The target is small ribosomal subunit protein bS20 from an Acidobacteriota bacterium: MATHKSAIKQNRQDTKRRLANRRHKTRVRTAVRATRAAIAAGDAEKAAGLMGPTISLLDRASKTSALHDNTVGRTKSRLQRAYNKLASK

The starting binder is a 120-residue nanobody, numbered sequentially along its chain: QVQLVESGGGLVQPGGSLRLSCAASGFTLSYHETSWVRQAPGEGFEWVSSIIADVVMDDGDSAKGRFTTSRDDAKNTLYLQMSNLQPEDTGVYYCATVLYTLRGGGRTSWGQGTQVTVSS

The site is almost entirely helical. It includes the target's R27, T30, A31 and A34, a stretch from the loop residue D43 through P53 to R60, and Y83, L86 and A87 near the C-terminus. At the start, the nanobody's CDR1 lies against target E45, K46 and P53. CDR2 meets target R27, T30, P53 and L57, with a salt bridge from binder D59 to R27, while CDR3 reaches target A44, A48, Y83, L86 and A87.

Every structure and outcome here comes from a computer prediction of the interface, and none has been measured. Each candidate is made from the best design so far and compared with it.

## Candidate 1: T28I/L102I

Binder T28, in CDR1, only grazes target E45, while L102, in CDR3, rests against the mostly nonpolar patch of target A44, A48, Y83, L86 and A87. What happens when both become isoleucine?

The candidate ranks higher, and both edits are carried forward. I28 has no lasting contact with the target, and I102 keeps A44, Y83 and A87. Elsewhere, binder Y31 gains a hydrogen bond to target D43, binder H32 loses one to E45, and binder Y100 eases off A48. Isoleucine's branch near the backbone may seat CDR3 differently, but neither edit can be credited alone.

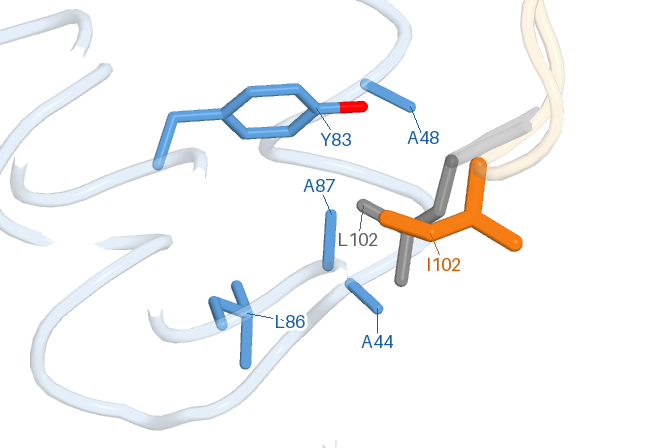
L102I beside target A44, A48, Y83, L86 and A87, with the old side chain gray, the new one orange and the target's residues blue. Throughout, dashed lines are the polar contacts of just the one model drawn; some don't hold up in repeat predictions, and the text doesn't count them.

## Candidate 2: Y100F

Binder Y100, in CDR3, now brushes target A48 and G49. Does it matter if the ring loses its hydroxyl?

The edit is predicted to be harmless but no help, so tyrosine stays. F100 makes the same faint contacts, which suggests that the hydroxyl contributes little.

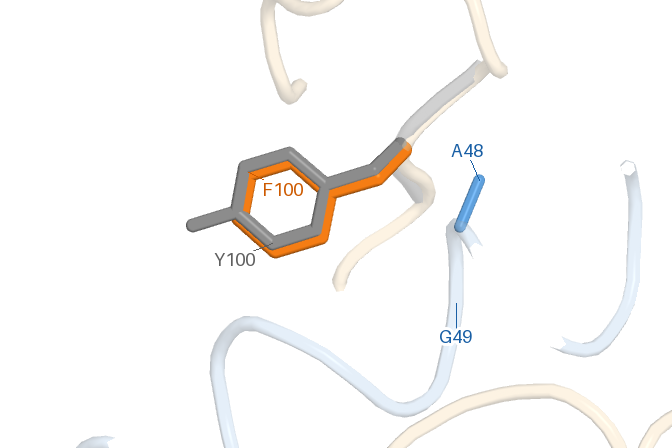
Y100F with target A48 and G49.

## Candidate 3: S30A

Binder S30, in CDR1, sits lightly against target K46 and L50. How does alanine fare in its place?

Computed binding goes down, and serine is kept. A30 retains only a slight touch on L50. Such marginal contacts hardly explain the drop, though the serine hydroxyl might help shape the loop.

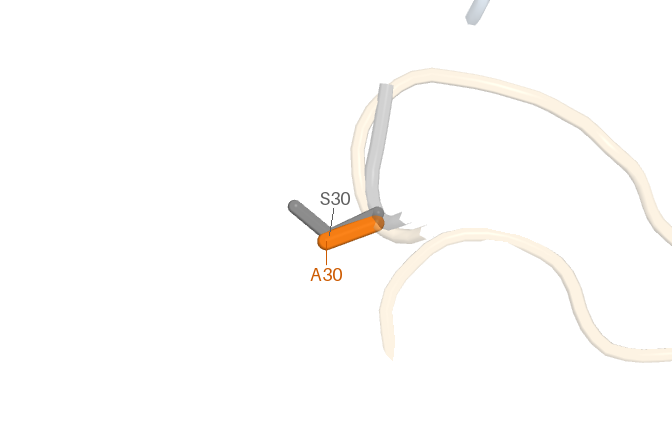
S30A, with no target residue close enough to be drawn.

## Candidate 4: V56A

Binder V56, in CDR2, just reaches target R27. What does trimming it to alanine do?

The ranking is about level, and valine remains. The backbone of A56 forms a hydrogen bond with R27, and binder H32 settles against target G49. Since the smaller residue does as well, the valine side chain probably adds little.

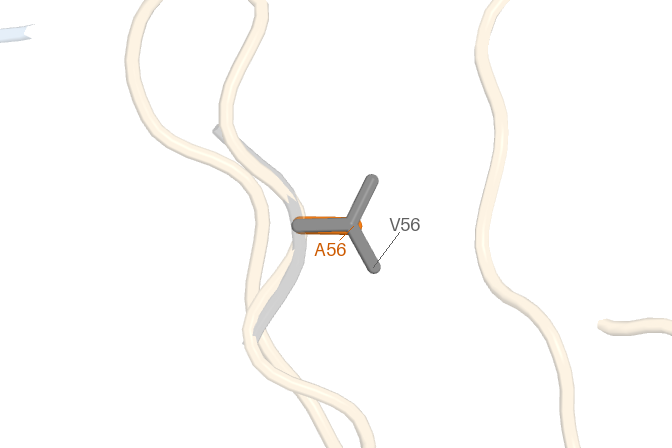
V56A, with no target residue near enough to appear.

## Candidate 5: E33L

Binder E33, in CDR1, lies against target P53. What follows from exchanging its acidic side chain for leucine?

This is a better predicted binder, and it becomes the best design so far. L33 still meets P53, while binder I52 gains contact with target L50 and I102 with target L86. Proline's hydrocarbon ring offers nothing to a carboxylate, so leucine probably avoids the cost of partly burying a charge and lets the neighbouring nonpolar surfaces close up.

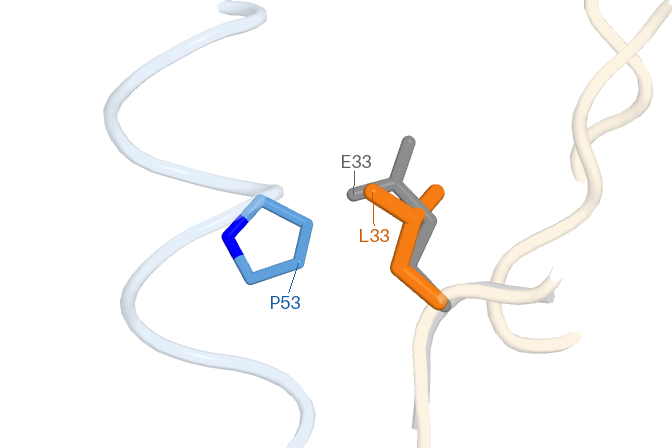
E33L next to target P53.

## Candidate 6: Y100S

With L33 in place, binder Y100 leans on target P53. What is the effect of replacing the whole ring with a small serine?

The edit is predicted to be helpful and joins the best design so far. S100 merely skims target A48, so added contact does not explain the gain. Phenylalanine made no difference earlier, which hints that the bulk of the ring, more than its hydroxyl, may hinder the fit.

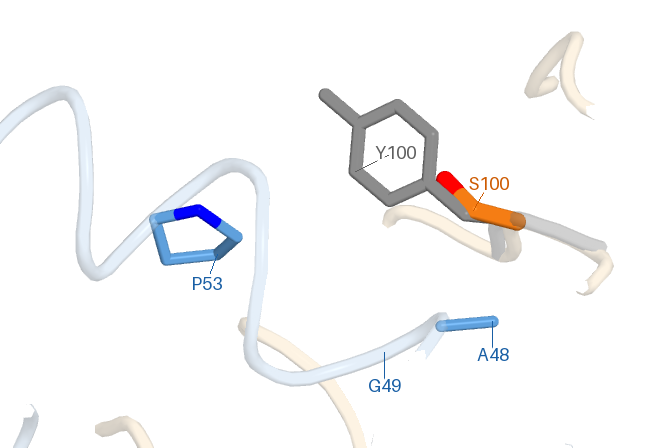
Y100S with target A48, G49 and P53.

## Candidate 7: S30V/V55Y

Binder S30 is in glancing contact with target L50, and V55, in CDR2, nestles against target R27 and T30. How do a valine and a tyrosine do at these positions?

The candidate ranks far lower and is dropped. The prediction cannot place it reliably on the target, so there are no new contacts to read. Tyrosine may be too large to sit against the helix, but losing S30 was already costly, and either edit could be responsible.

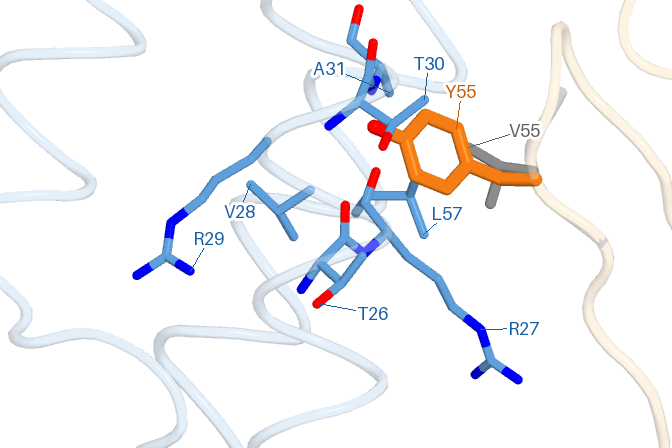
V55Y laid onto the earlier design's pose, near target R27, T30, A31 and L57.

## Candidate 8: Y31Q

Binder Y31, in CDR1, rests against target E45 and K46. Can glutamine, polar and flexible, take over this role?

Computed binding goes down sharply, with no dependable docking arrangement, and Y31 stays. A flat ring can lie along the hydrocarbon stems of glutamate and lysine while leaving their charged tips in water. Glutamine probably offers too little of that surface.

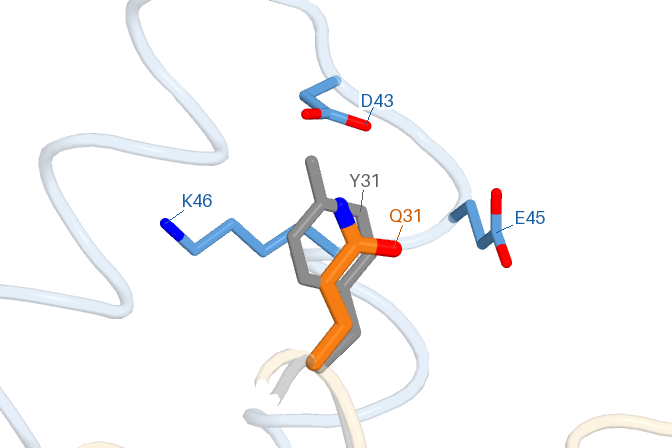
Y31Q placed on the earlier pose, with target D43, E45 and K46.

## Candidate 9: Y31V

What if binder Y31, the partner of target E45 and K46, gives way to a compact, nonpolar valine?

The result is a far poorer predicted binder whose position on the target is uncertain, and it is set aside. Being nonpolar is apparently not enough, perhaps because valine lacks the ring's reach and breadth.

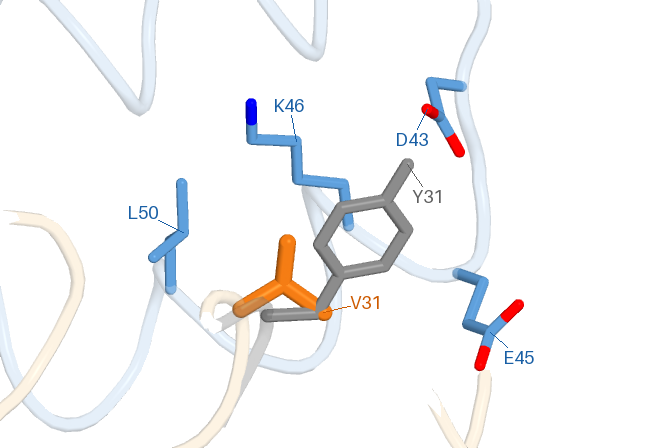
Y31V on the earlier pose, beside target D43, E45, K46 and L50.

## Candidate 10: L29F/Y31R

Binder L29, in CDR1, has no regular contact with the target, while Y31 lies along target E45 and K46. What comes of phenylalanine at the first position and arginine at the second?

The pair is predicted to be very harmful and is not kept. No trustworthy complex emerges. Arginine could in principle pair with target D43 or E45, but it also brings positive charge near K46. Losing the tyrosine may be enough to explain the fall, although the effect of L29F is unknown.

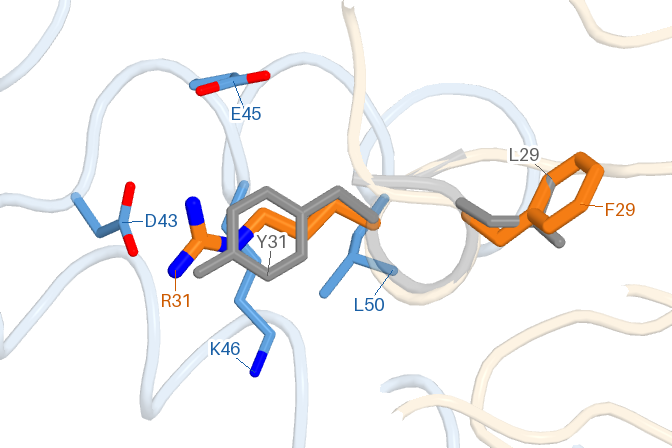
L29F/Y31R overlaid on the earlier pose, with target D43, E45, K46 and L50.

## Candidate 11: I52K

Binder I52, in CDR2, sits against target L50 and P53. How does this spot take a lysine?

The candidate ranks much lower, without a well-defined binding position, so isoleucine is retained. Lysine would probably bury a charge against a leucine and a proline, which cannot compensate for it. That reading agrees with E33L, where removing a charge beside P53 raised the ranking.

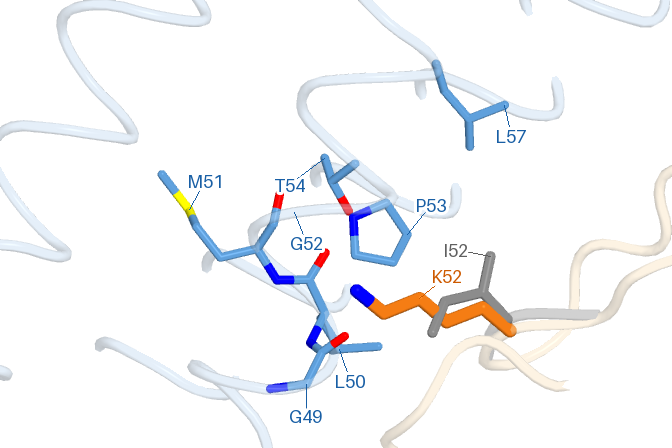
I52K set on the earlier pose, near target G49, L50, P53 and L57.

## Candidate 12: Y31R/T101G

Binder Y31 contacts target E45 and K46, and T101, in CDR3, is at the fringe of target A48 and Y83. What does arginine at 31 do alongside a flexible glycine at 101?

Computed binding falls steeply, the placement becomes unreliable, and neither edit is adopted. Glycine might loosen CDR3, but its effect cannot be separated from the loss of Y31.

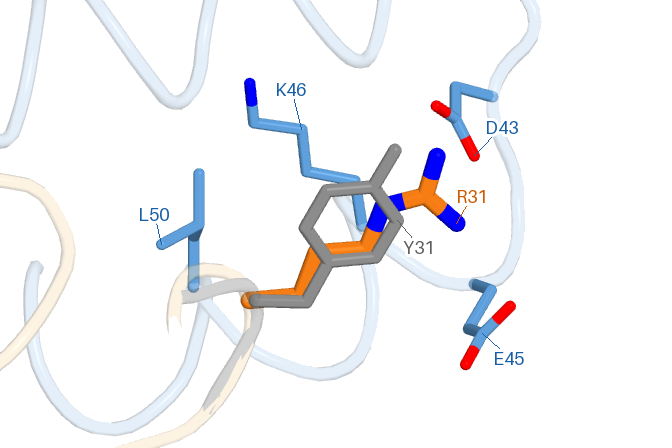
Y31R on the earlier pose, facing target D43, E45, K46 and L50.

## Candidate 13: Y31S/I102P

Binder Y31 covers target E45 and K46, while I102 fits against target A44, Y83, L86 and A87. How do serine and proline, respectively, compare?

They make a much poorer predicted binder that cannot be docked with confidence, and both are discarded. Serine keeps a hydroxyl but has none of the ring's surface, and proline shortens the side chain while constraining the CDR3 backbone. Both contact patches may suffer.

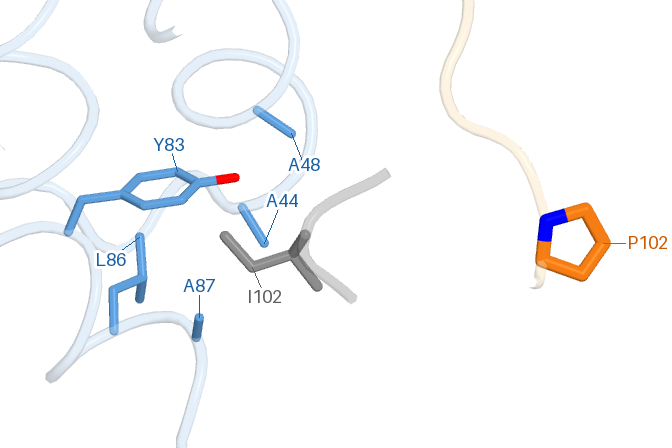
I102P laid onto the earlier pose, among target A44, A48, Y83, L86 and A87.

## Candidate 14: Y31L/A53W

Binder Y31 lies on target E45 and K46, and A53, in CDR2, makes slight contact with target A34 and L50. What happens with leucine at 31 and a bulky tryptophan at 53?

This pair ranks far below the best design so far and is left behind, with no clear binding position. Leucine may be a poor stand-in for a flat ring, and tryptophan may crowd the target's helices. The two effects cannot be told apart.

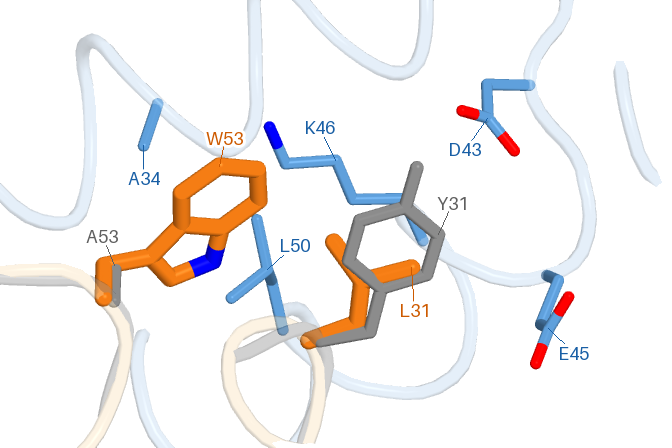
Y31L/A53W superimposed on the earlier pose, with target A34, D43, E45, K46 and L50.

## Candidate 15: F27W/Y31R

Binder F27, in CDR1, grazes target E45, the residue that Y31 contacts along with K46. What if F27 grows into tryptophan while Y31 becomes arginine?

The combination is predicted to be strongly harmful and is rejected, again without a credible complex. Arginine at 31 has now fared this way with three different companion edits, making the shared change the likeliest cause.

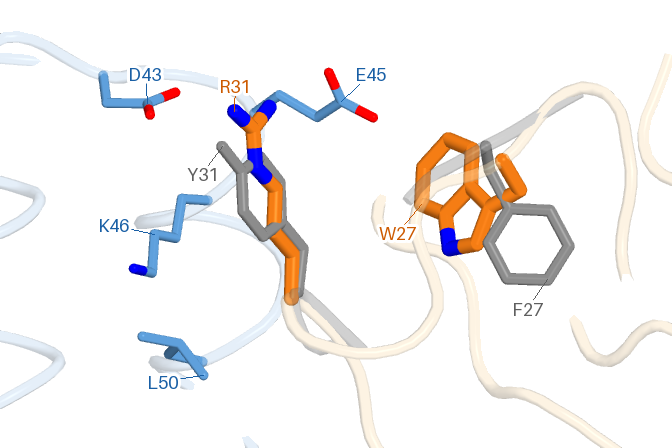
F27W/Y31R on the earlier pose, beside target D43, E45, K46 and L50.

## Candidate 16: V55Q/I102M

Binder V55 meets target R27 and T30, and I102 meets target A44, Y83, L86 and A87. How do the longer glutamine and methionine perform?

Computed binding goes down, so both earlier residues stay. Q55 keeps the valine's partners, M102 adds A48 to the isoleucine's, and binder H32 gains contact with target G49. Wider contact thus need not improve the ranking. Flexible side chains may cost more to hold still, though neither edit is tested alone.

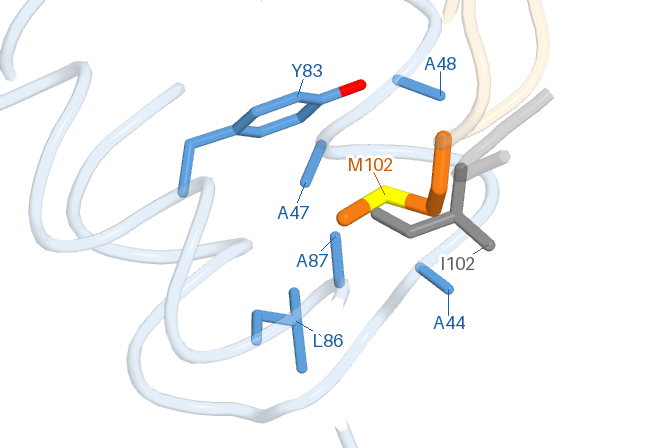
I102M with target A44, A48, Y83, L86 and A87.

## Candidate 17: I102F

Binder I102 occupies the patch of target A44, Y83, L86 and A87. What does an aromatic ring do there?

The phenylalanine version ranks lower and is not taken up. F102 holds on to A44 and makes a backbone hydrogen bond with Y83, but no longer sits snugly against L86 and A87. The rigid ring probably matches this patch less well than a branched aliphatic chain does.

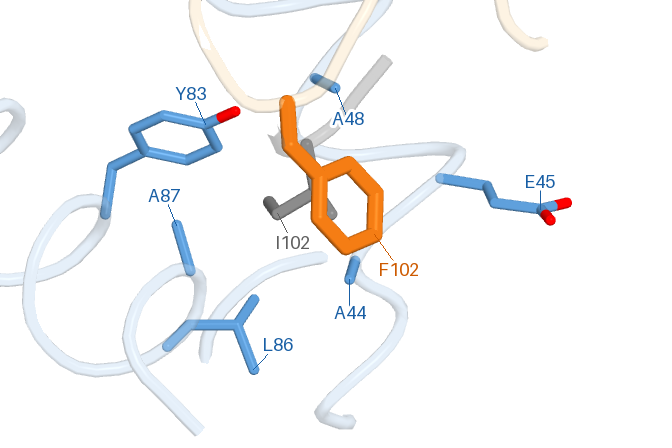
I102F near target A44, Y83, L86 and A87.

## Candidate 18: F27W/I102V

Binder F27 lightly touches target E45, and I102 spans target A44, Y83, L86 and A87. What results from enlarging the first to tryptophan and shortening the second to valine?

This is a poorer predicted binder, and the best design so far is unchanged. W27 makes no consistent target contact. V102 keeps A44 and A87 and forms a backbone hydrogen bond to Y83, but loses L86. Valine may be too short to fill the patch, although W27 could share the blame.

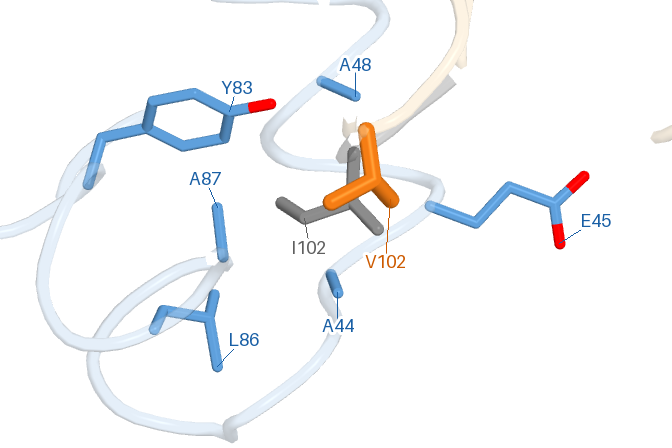
I102V beside target A44, Y83, L86 and A87.

## Candidate 19: L33F/I102V

Binder L33 rests on target P53, and I102 on target A44, Y83, L86 and A87. How does phenylalanine at 33 combine with valine at 102?

Computed binding goes down a long way, and neither edit is kept. F33 still meets P53, and V102 makes the same contacts as in the previous candidate. The steeper fall suggests that the ring is too bulky at 33, but the contacts show no such problem and L33F is not tested alone.

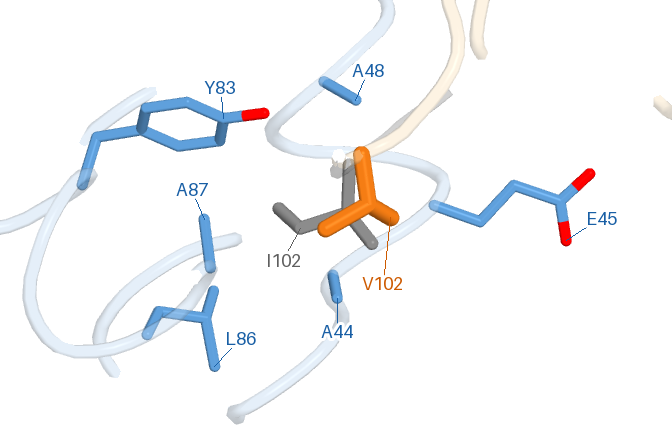
I102V with target A44, A48, Y83, L86 and A87.

## What this target wants

The best design overall is candidate 6, which carries T28I/E33L/Y100S/L102I: QVQLVESGGGLVQPGGSLRLSCAASGFILSYHLTSWVRQAPGEGFEWVSSIIADVVMDDGDSAKGRFTTSRDDAKNTLYLQMSNLQPEDTGVYYCATVLSTIRGGGRTSWGQGTQVTVSS

It ranks far higher than the starting nanobody, and its predicted interface is of moderate confidence.

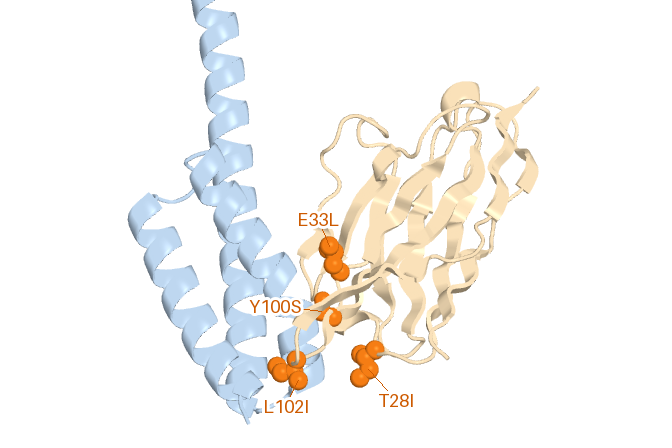
The whole final complex, with the target pale blue, the binder pale orange and the side chains that differ from the start as orange spheres.

The predictions favor tyrosine at binder position 31, against target E45 and K46. Every candidate that replaces it ranks far lower, including the single edits to glutamine and valine, though no other aromatic residue is tried. Around target L50 and P53, they favor medium-sized aliphatic residues, L33 and I52. Over target A44, Y83, L86 and A87, they favor I102: phenylalanine ranks lower, as do the combinations containing methionine, valine or proline.

In CDR2, binder V55 lies against target R27 and T30, while M57 and the D59 salt bridge also engage R27, though those two are never edited. At the margins, the predictions prefer a small serine to tyrosine at binder position 100 and serine to alanine at 30, while 56 accepts valine or alanine.

The changes to avoid, by these predictions, are removing the Y31 ring and placing charge against the L50 and P53 surface. Extra bulk at binder positions 33, 53 and 55 is also suspect, although that evidence comes only from paired edits.